# Nanobody variants against aspartate 1-decarboxylase

The target is aspartate 1-decarboxylase: MQFEMLYSKIHRAKVSDANLNYVGSITIDKTLAQSANLLAGMKVEIVNINNGERFSTYVIYGDKKGEICLNGAAARKVQIGDIIIIIAYATYTHNELEHYKPTIVQVNESNQILSITNEV

The starting nanobody is: EVQVVESGGGLVQPGGSLRLSCAASGFSSGSSVQVIGWYRQAPGNQHERVAIITNIGRTFYPDSVKGRFTISRDNAKNTGYLQMNSLKSEDTAVYYCATSIKEGGFPYEEYWGQGTQVTVSS

The two are predicted to dock like this:
Amino acid sequence: MQFEMLYSKIHRAKVSDANLNYVGSITIDKTLAQSANLLAGMKVEIVNINNGERFSTYVIYGDKKGEICLNGAAARKVQIGDIIIIIAYATYTHNELEHYKPTIVQVNESNQILSITNEV
Amino acid sequence: EVQVVESGGGLVQPGGSLRLSCAASGFSSGSSVQVIGWYRQAPGNQHERVAIITNIGRTFYPDSVKGRFTISRDNAKNTGYLQMNSLKSEDTAVYYCATSIKEGGFPYEEYWGQGTQVTVSS
């Protein structure tokens, strides 16, 4: 038996840019993405607190500190300054859940890491 | 009142080593240091993030210092350390420590030290 579980999230990050003329993706400061165990190409769900939109895209690493840029069609779902939650789910077996430790990253208004916890 | 104090800067020859310390104090009981970060600024440049260590011990470095700098922490002393090896002239900068502190809930508070000078010169 397998369960889809929260794997990682970046809680209440701020959108720093939106680019319609790029392939649909989300560009995330590499340090921030790696702190959240997000791999380049990994599927993520975006929840926009400001407008209620919920959509999926994939991760690209960015080299600018605090960068979170929504690209392509995803850029239509945000405005610069919107607060979003970036969520990755994974499928776990029952045995893998015995040691279940999701990654929860808290950030400030400049998307700098404030803490990382392993509790829902 | 919360204080963050850097120490350990100085003058060193190219290829040399320095160890910086970042001590956090003055916060209430029940508060805890979460993330410790080291940043540097050379004249005319913006702050560069050179190392962070999280409350769960994970570390992150940019390519410019990876393999040469090591961040560590002693949670009992609320102190972070930056071991800097194989120093180059381009590492010359003022080094700042920044900490995030959890004080009874959200939001977290951030504190910066006043900086310590590192000079790499023959």

None of these binders has been made or assayed, so every structure and binding effect described here is a prediction.

## N55F

Changing N55 in the binder's CDR2 to phenylalanine gives a variant that scores far below the starting design. The asparagine hydrogen-bonds to the backbone of target I116, in a strand that several binder residues lie against. Phenylalanine cannot make that bond and needs much more room. The variant has no reliable bound structure, so both explanations are inferences, and N55 stays.

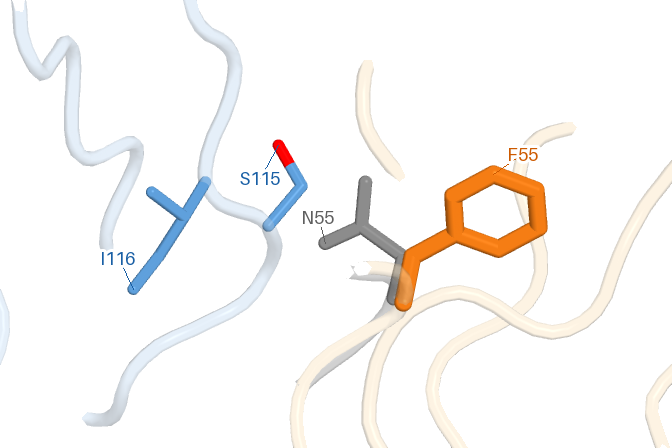
N55F is overlaid on the earlier design's pose near target S115 and I116, with the old side chain in gray, the new one in orange and target residues in blue. Each close-up shows one of several predicted models, with close polar atoms joined by dashes; some don't hold up in repeat predictions, and the text doesn't count them.

## S100L

S100L, in CDR3, is predicted to bind much more weakly than the starting design. Binder S100 rests against target L114 and hydrogen-bonds to its backbone. Leucine might seem a natural partner for another leucine, but it gives up the hydroxyl and probably crowds a spot where the chains sit close together. The model cannot place this variant with confidence, and the serine is kept.

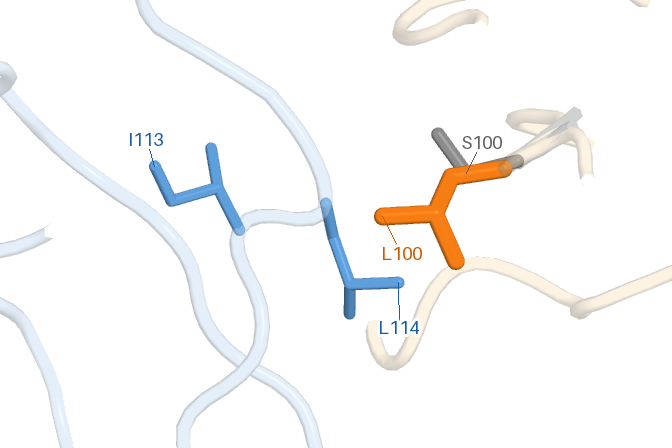
S100L is shown on the earlier design's pose beside target I113 and L114.

## F60G

With F60G in CDR2, the nanobody underperforms the starting design in silico by a wide margin. The F60 ring lies across target T31, Q34 and S35, covering a patch of helix. Glycine leaves nothing to cover that patch and also makes the backbone more flexible. Either effect could explain why no convincing complex emerges, and the change is dropped.

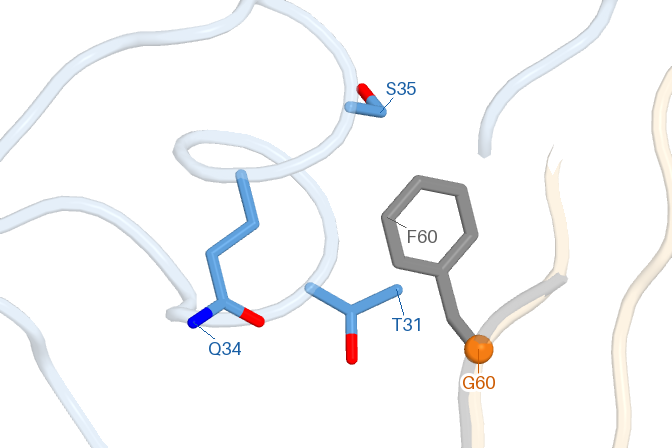
F60G is superimposed on the earlier design's pose with target T31, Q34 and S35.

## P107V

The CDR3 change P107V scores far above the starting design. Neither proline nor valine touches the target consistently here. Nearby, target S115 swaps hydrogen-bond partners, from binder Y108 to binder Q34, which hardly accounts for so large an effect. Proline restricts the backbone and lacks an amide hydrogen, so replacing it may let CDR3 settle into a more suitable shape. The P107V variant becomes the best design so far.

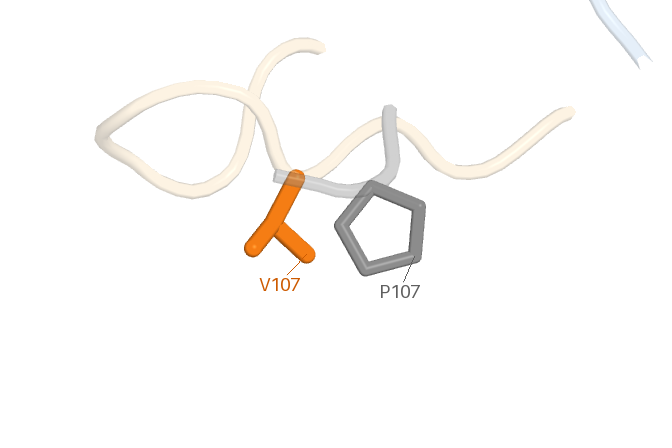
P107V is shown with no target residue close enough to draw.

## F60N

Added to P107V, F60N is predicted to bind far more weakly than the best design so far. The asparagine hydrogen-bonds to target T31 and Q34 and still sits against T31, but the ring's packing against target Q34 and S35 is gone. New hydrogen bonds often earn little, because both partners must first give up bonds to water. Together with F60G, this suggests that the helix favors broad coverage by a large side chain. F60 stays.

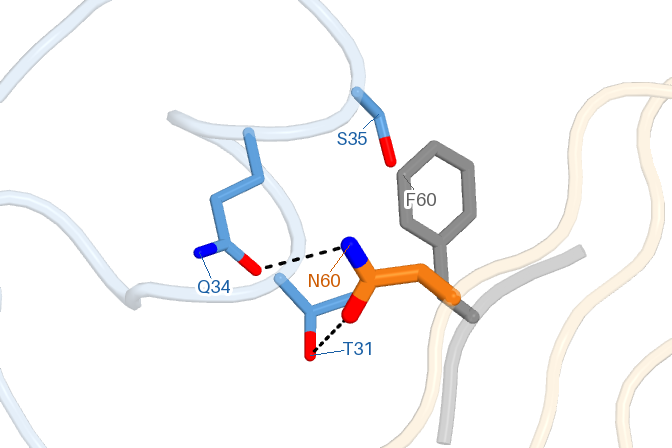
F60N appears beside target T31, Q34 and S35.

## N55D

N55D falls far below the best design so far in silico. Aspartate is nearly the same size as asparagine, so bulk is an unlikely cause this time. It does add a negative charge and remove the amide's hydrogen-bond donor. There is no trustworthy bound structure to inspect, but both replacements at binder position 55 fit the idea that the bond to the target I116 backbone matters. The asparagine is retained.

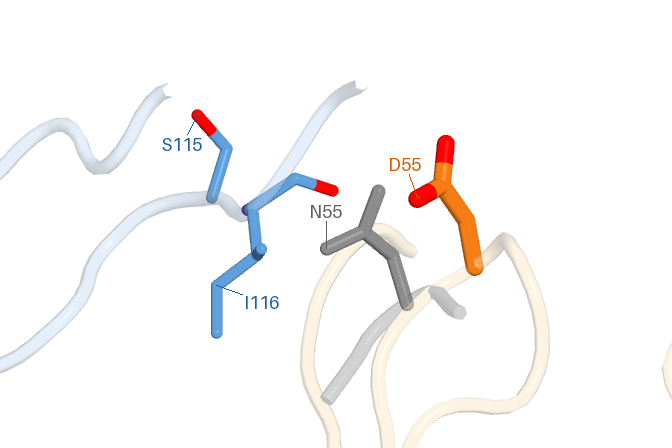
N55D is shown near target S115 and I116.

## E110L

Replacing E110 in CDR3 with leucine is predicted to tighten binding relative to the best design so far. The glutamate hydrogen-bonds to target N108 and lies against target N108 and L114. Leucine gives up that bond and nestles against target Q112 and L114. A nonpolar side chain plausibly suits L114 better and avoids the cost of partly burying a charge.

The surroundings shift too. Binder V107 replaces Y108 against target L114, and binder N55 reaches target S115. Hydrogen bonds from binder Q34 to target S115 and from binder R49 to target Q112 disappear. P107V/E110L is now the best design so far.

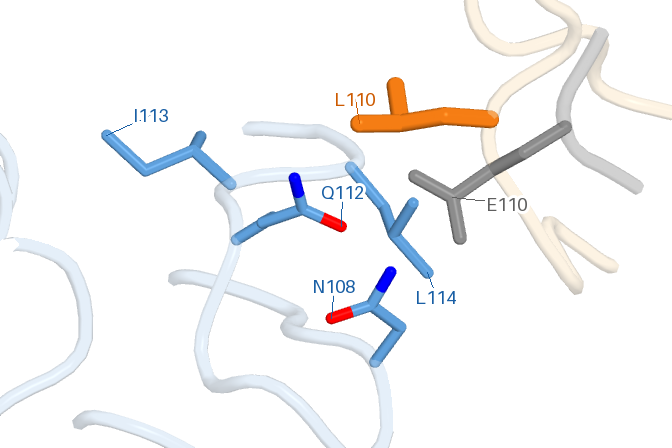
E110L is drawn with target N108, Q112, I113 and L114.

## F106G

F106G scores about level with the best design so far. This CDR3 position makes no lasting target contact with or without its ring, which probably explains why glycine is tolerated here and not at binder position 60. Other contacts trade off: binder Y108 settles against target Q106 and L114, and binder Q34 regains its bond to target S115, while binder N55 and V107 lose their recently added packing. With no clear gain, the change is not carried forward.

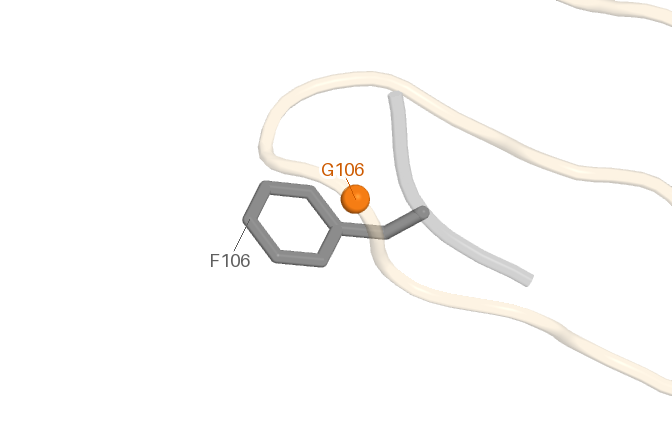
F106G is shown with no target residue within drawing range.

## Q34L/I52V

Combining Q34L in CDR1 with I52V in CDR2 gives a variant that underperforms the best design so far in silico. Binder Q34 sits against target S115, whereas leucine only grazes target L114 and S115. Binder I52 has just a marginal contact with target T31, and the shorter valine has no consistent one. Binder N55 also slips off target S115. Looser packing is a plausible cause, but the two changes cannot be judged separately, and neither is kept.

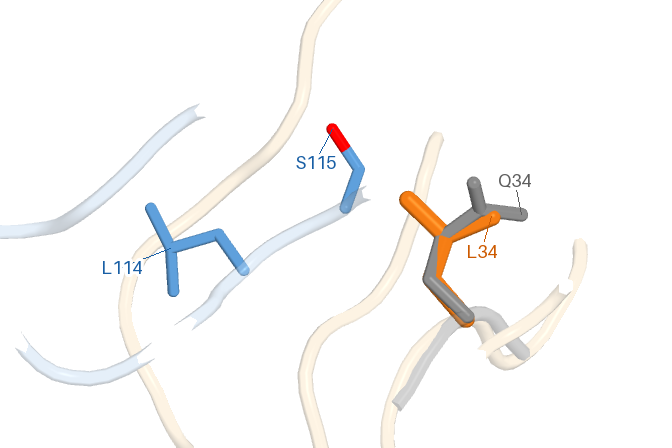
Q34L is shown next to target L114 and S115.

## Q34Y/L110T

The pair Q34Y/L110T is predicted to bind much more weakly than the best design so far. Tyrosine puts a bulky ring where binder Q34 meets target S115, while threonine offers less nonpolar surface than binder L110 does to target Q112 and L114. The variant's position on the target is too uncertain to read new contacts from. Either change or both could be responsible, and both are discarded.

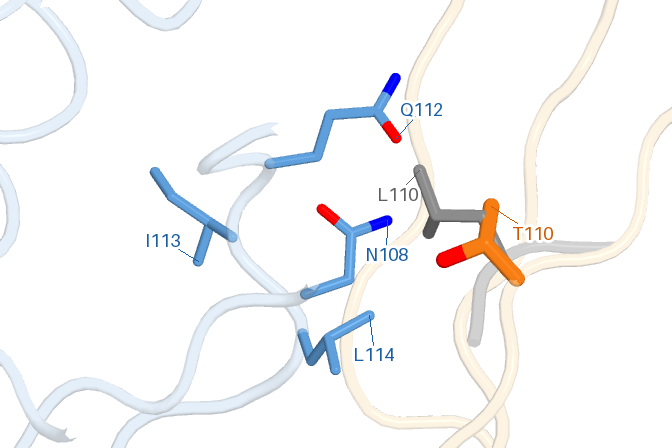
L110T is overlaid on the earlier design's pose with target N108, Q112, I113 and L114.

## Q34V

On its own, binder Q34V scores far below the best design so far. Valine still touches target S115, but contacts vanish elsewhere: binder V35 leaves target I113, binder N55 leaves target S115, and the backbone hydrogen bond from framework H47 to target K65 is lost. Valine branches right next to the backbone, so it may alter CDR1 and the seating of the nanobody in a way that flexible glutamine does not. The glutamine stays.

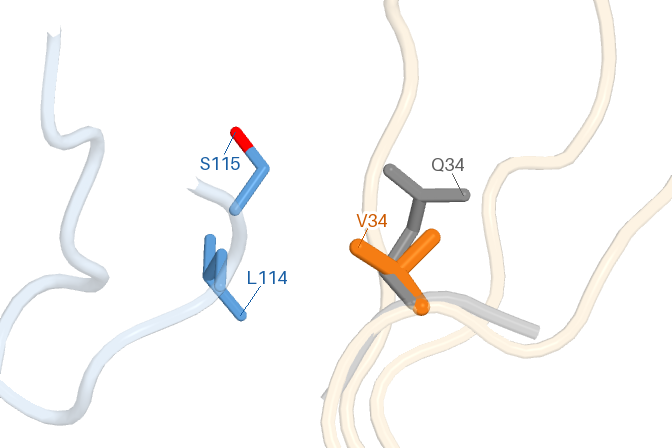
Q34V appears with target L114 and S115.

## R58G

R58G, in CDR2, leaves predicted binding about the same as in the best design so far. The arginine hydrogen-bonds to target N37 and to the backbone of target Q34 and S35, and glycine keeps none of this. Meanwhile, target S115 gains a bond from binder Q34 and packing from binder V107, while losing touch with binder N55. These shifts may compensate, or the arginine's bonds may barely repay the cost of immobilizing a long, well-hydrated side chain. R58 remains in the design.

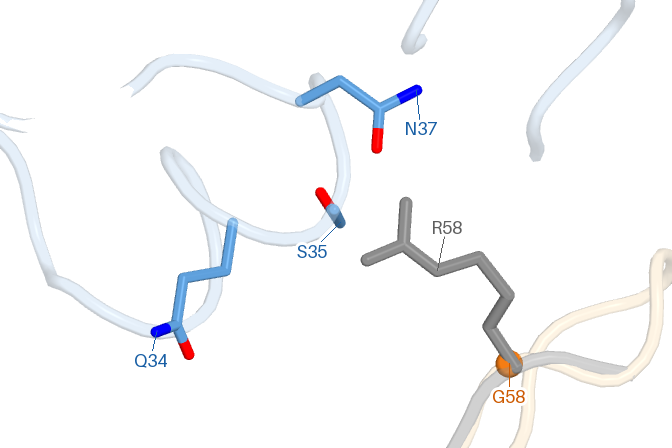
R58G is shown beside target Q34, S35 and N37.

## E103L/G105R

The double CDR3 change E103L/G105R outperforms the best design so far in silico. Neither position contacts the target steadily, before or after. Elsewhere, binder Q34 bonds to target S115 and binder Y108 lies against target Q106 and L114. Binder N55 and V107 lose their packing against target S115 and L114, respectively, and binder R58 loses its bond to the target S35 backbone.

Much the same rearrangement accompanies F106G without any benefit, so the contacts do not explain the gain. A change in loop shape or the more positive charge might, though neither substitution can be credited alone. Both join P107V/E110L in the best design so far.

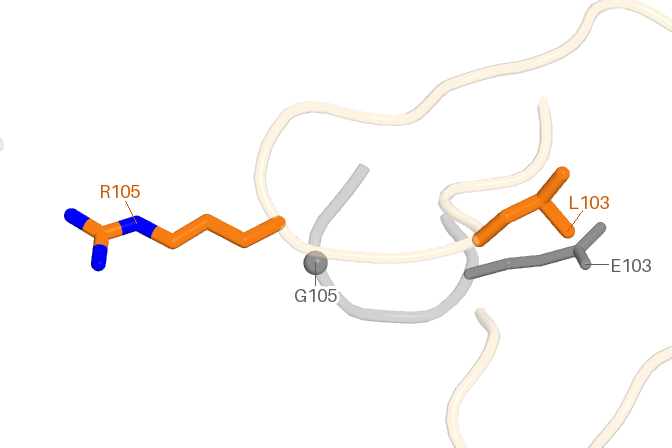
E103L and G105R are shown with no target residue near enough to include.

## Q34T/R58T

Predicted binding is far weaker with Q34T/R58T than in the best design so far. Binder T34 still touches target S115 but hydrogen-bonds to the target L114 backbone in place of S115. Binder T58 loses the arginine's bonds to target Q34 and N37. Since R58G is roughly neutral and threonine branches like valine, binder position 34 is the likelier culprit, although this variant does not isolate it. Neither change is adopted.

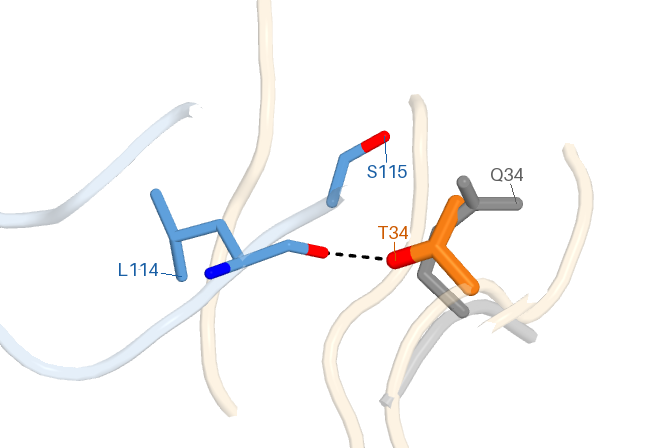
Q34T is drawn near target L114 and S115.

## F60V/Y108Q

F60V/Y108Q scores far below the best design so far. It removes an aromatic ring from both parts of the site: binder F60 covers target T31, Q34 and S35 on the helix, and binder Y108 covers target Q106, L114 and S115 on the strands. No dependable complex is predicted. The earlier F60 variants suggest that losing that ring could be enough, so the effect of Y108Q remains unknown. Both rings stay.

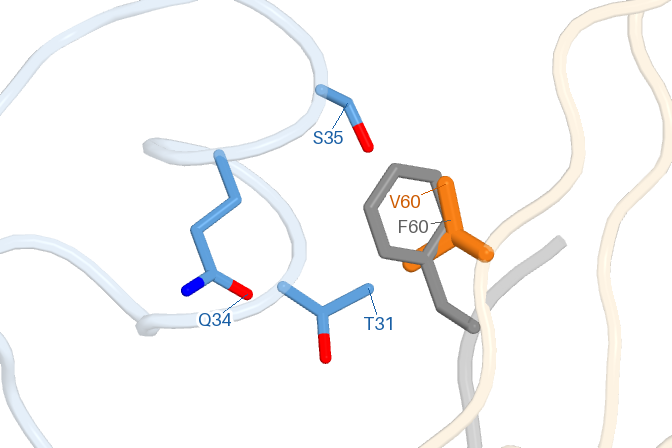
F60V is placed on the earlier design's pose with target T31, Q34 and S35.

## The best design and what the predictions favor

The best design overall carries E103L/G105R/P107V/E110L. It is predicted to bind far more tightly than the starting design, with a confidently modelled interface.

Its sequence is: EVQVVESGGGLVQPGGSLRLSCAASGFSSGSSVQVIGWYRQAPGNQHERVAIITNIGRTFYPDSVKGRFTISRDNAKNTGYLQMNSLKSEDTAVYYCATSIKLGRFVYELYWGQGTQVTVSS

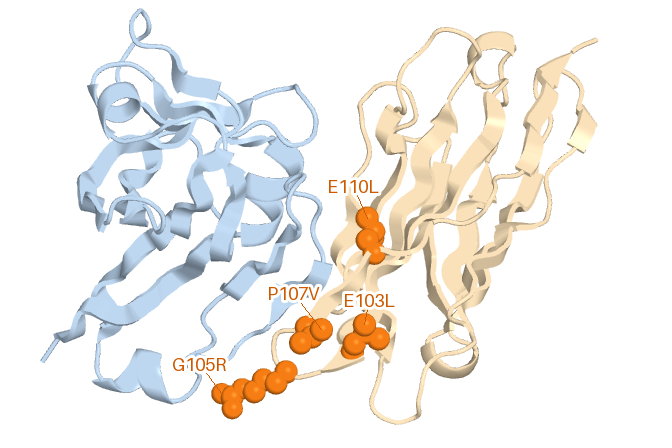
The whole final complex is shown with the target in pale blue, the binder in pale orange and the side chains that differ from the start as orange spheres.

Much of the modelled interface follows target residues I113 to I116. Here the predictions favor compact polar side chains that bond to the target backbone, namely binder N55 and S100, with packing around them from binder V35, T54, I56 and Y108. Beside target L114, they prefer leucine to glutamate at binder position 110. Beside target S115, they favor glutamine at binder position 34, since every variant replacing it scores lower.

On the target helix, the predictions favor the large aromatic ring of binder F60, while the hydrogen bonds of binder R58 appear dispensable. The framework also takes part: binder R49 forms a salt bridge with target D29 and bonds to target T31, and binder Y39, H47 and R49 meet target K65. No variant tests those framework positions.

The predictions argue against shrinking binder F60, putting a ring or an acid at position 55, adding bulk at 100, or using a β-branched residue at 34. They favor keeping those residues and varying CDR3 beyond S100, where even positions with no steady target contact can improve predicted binding.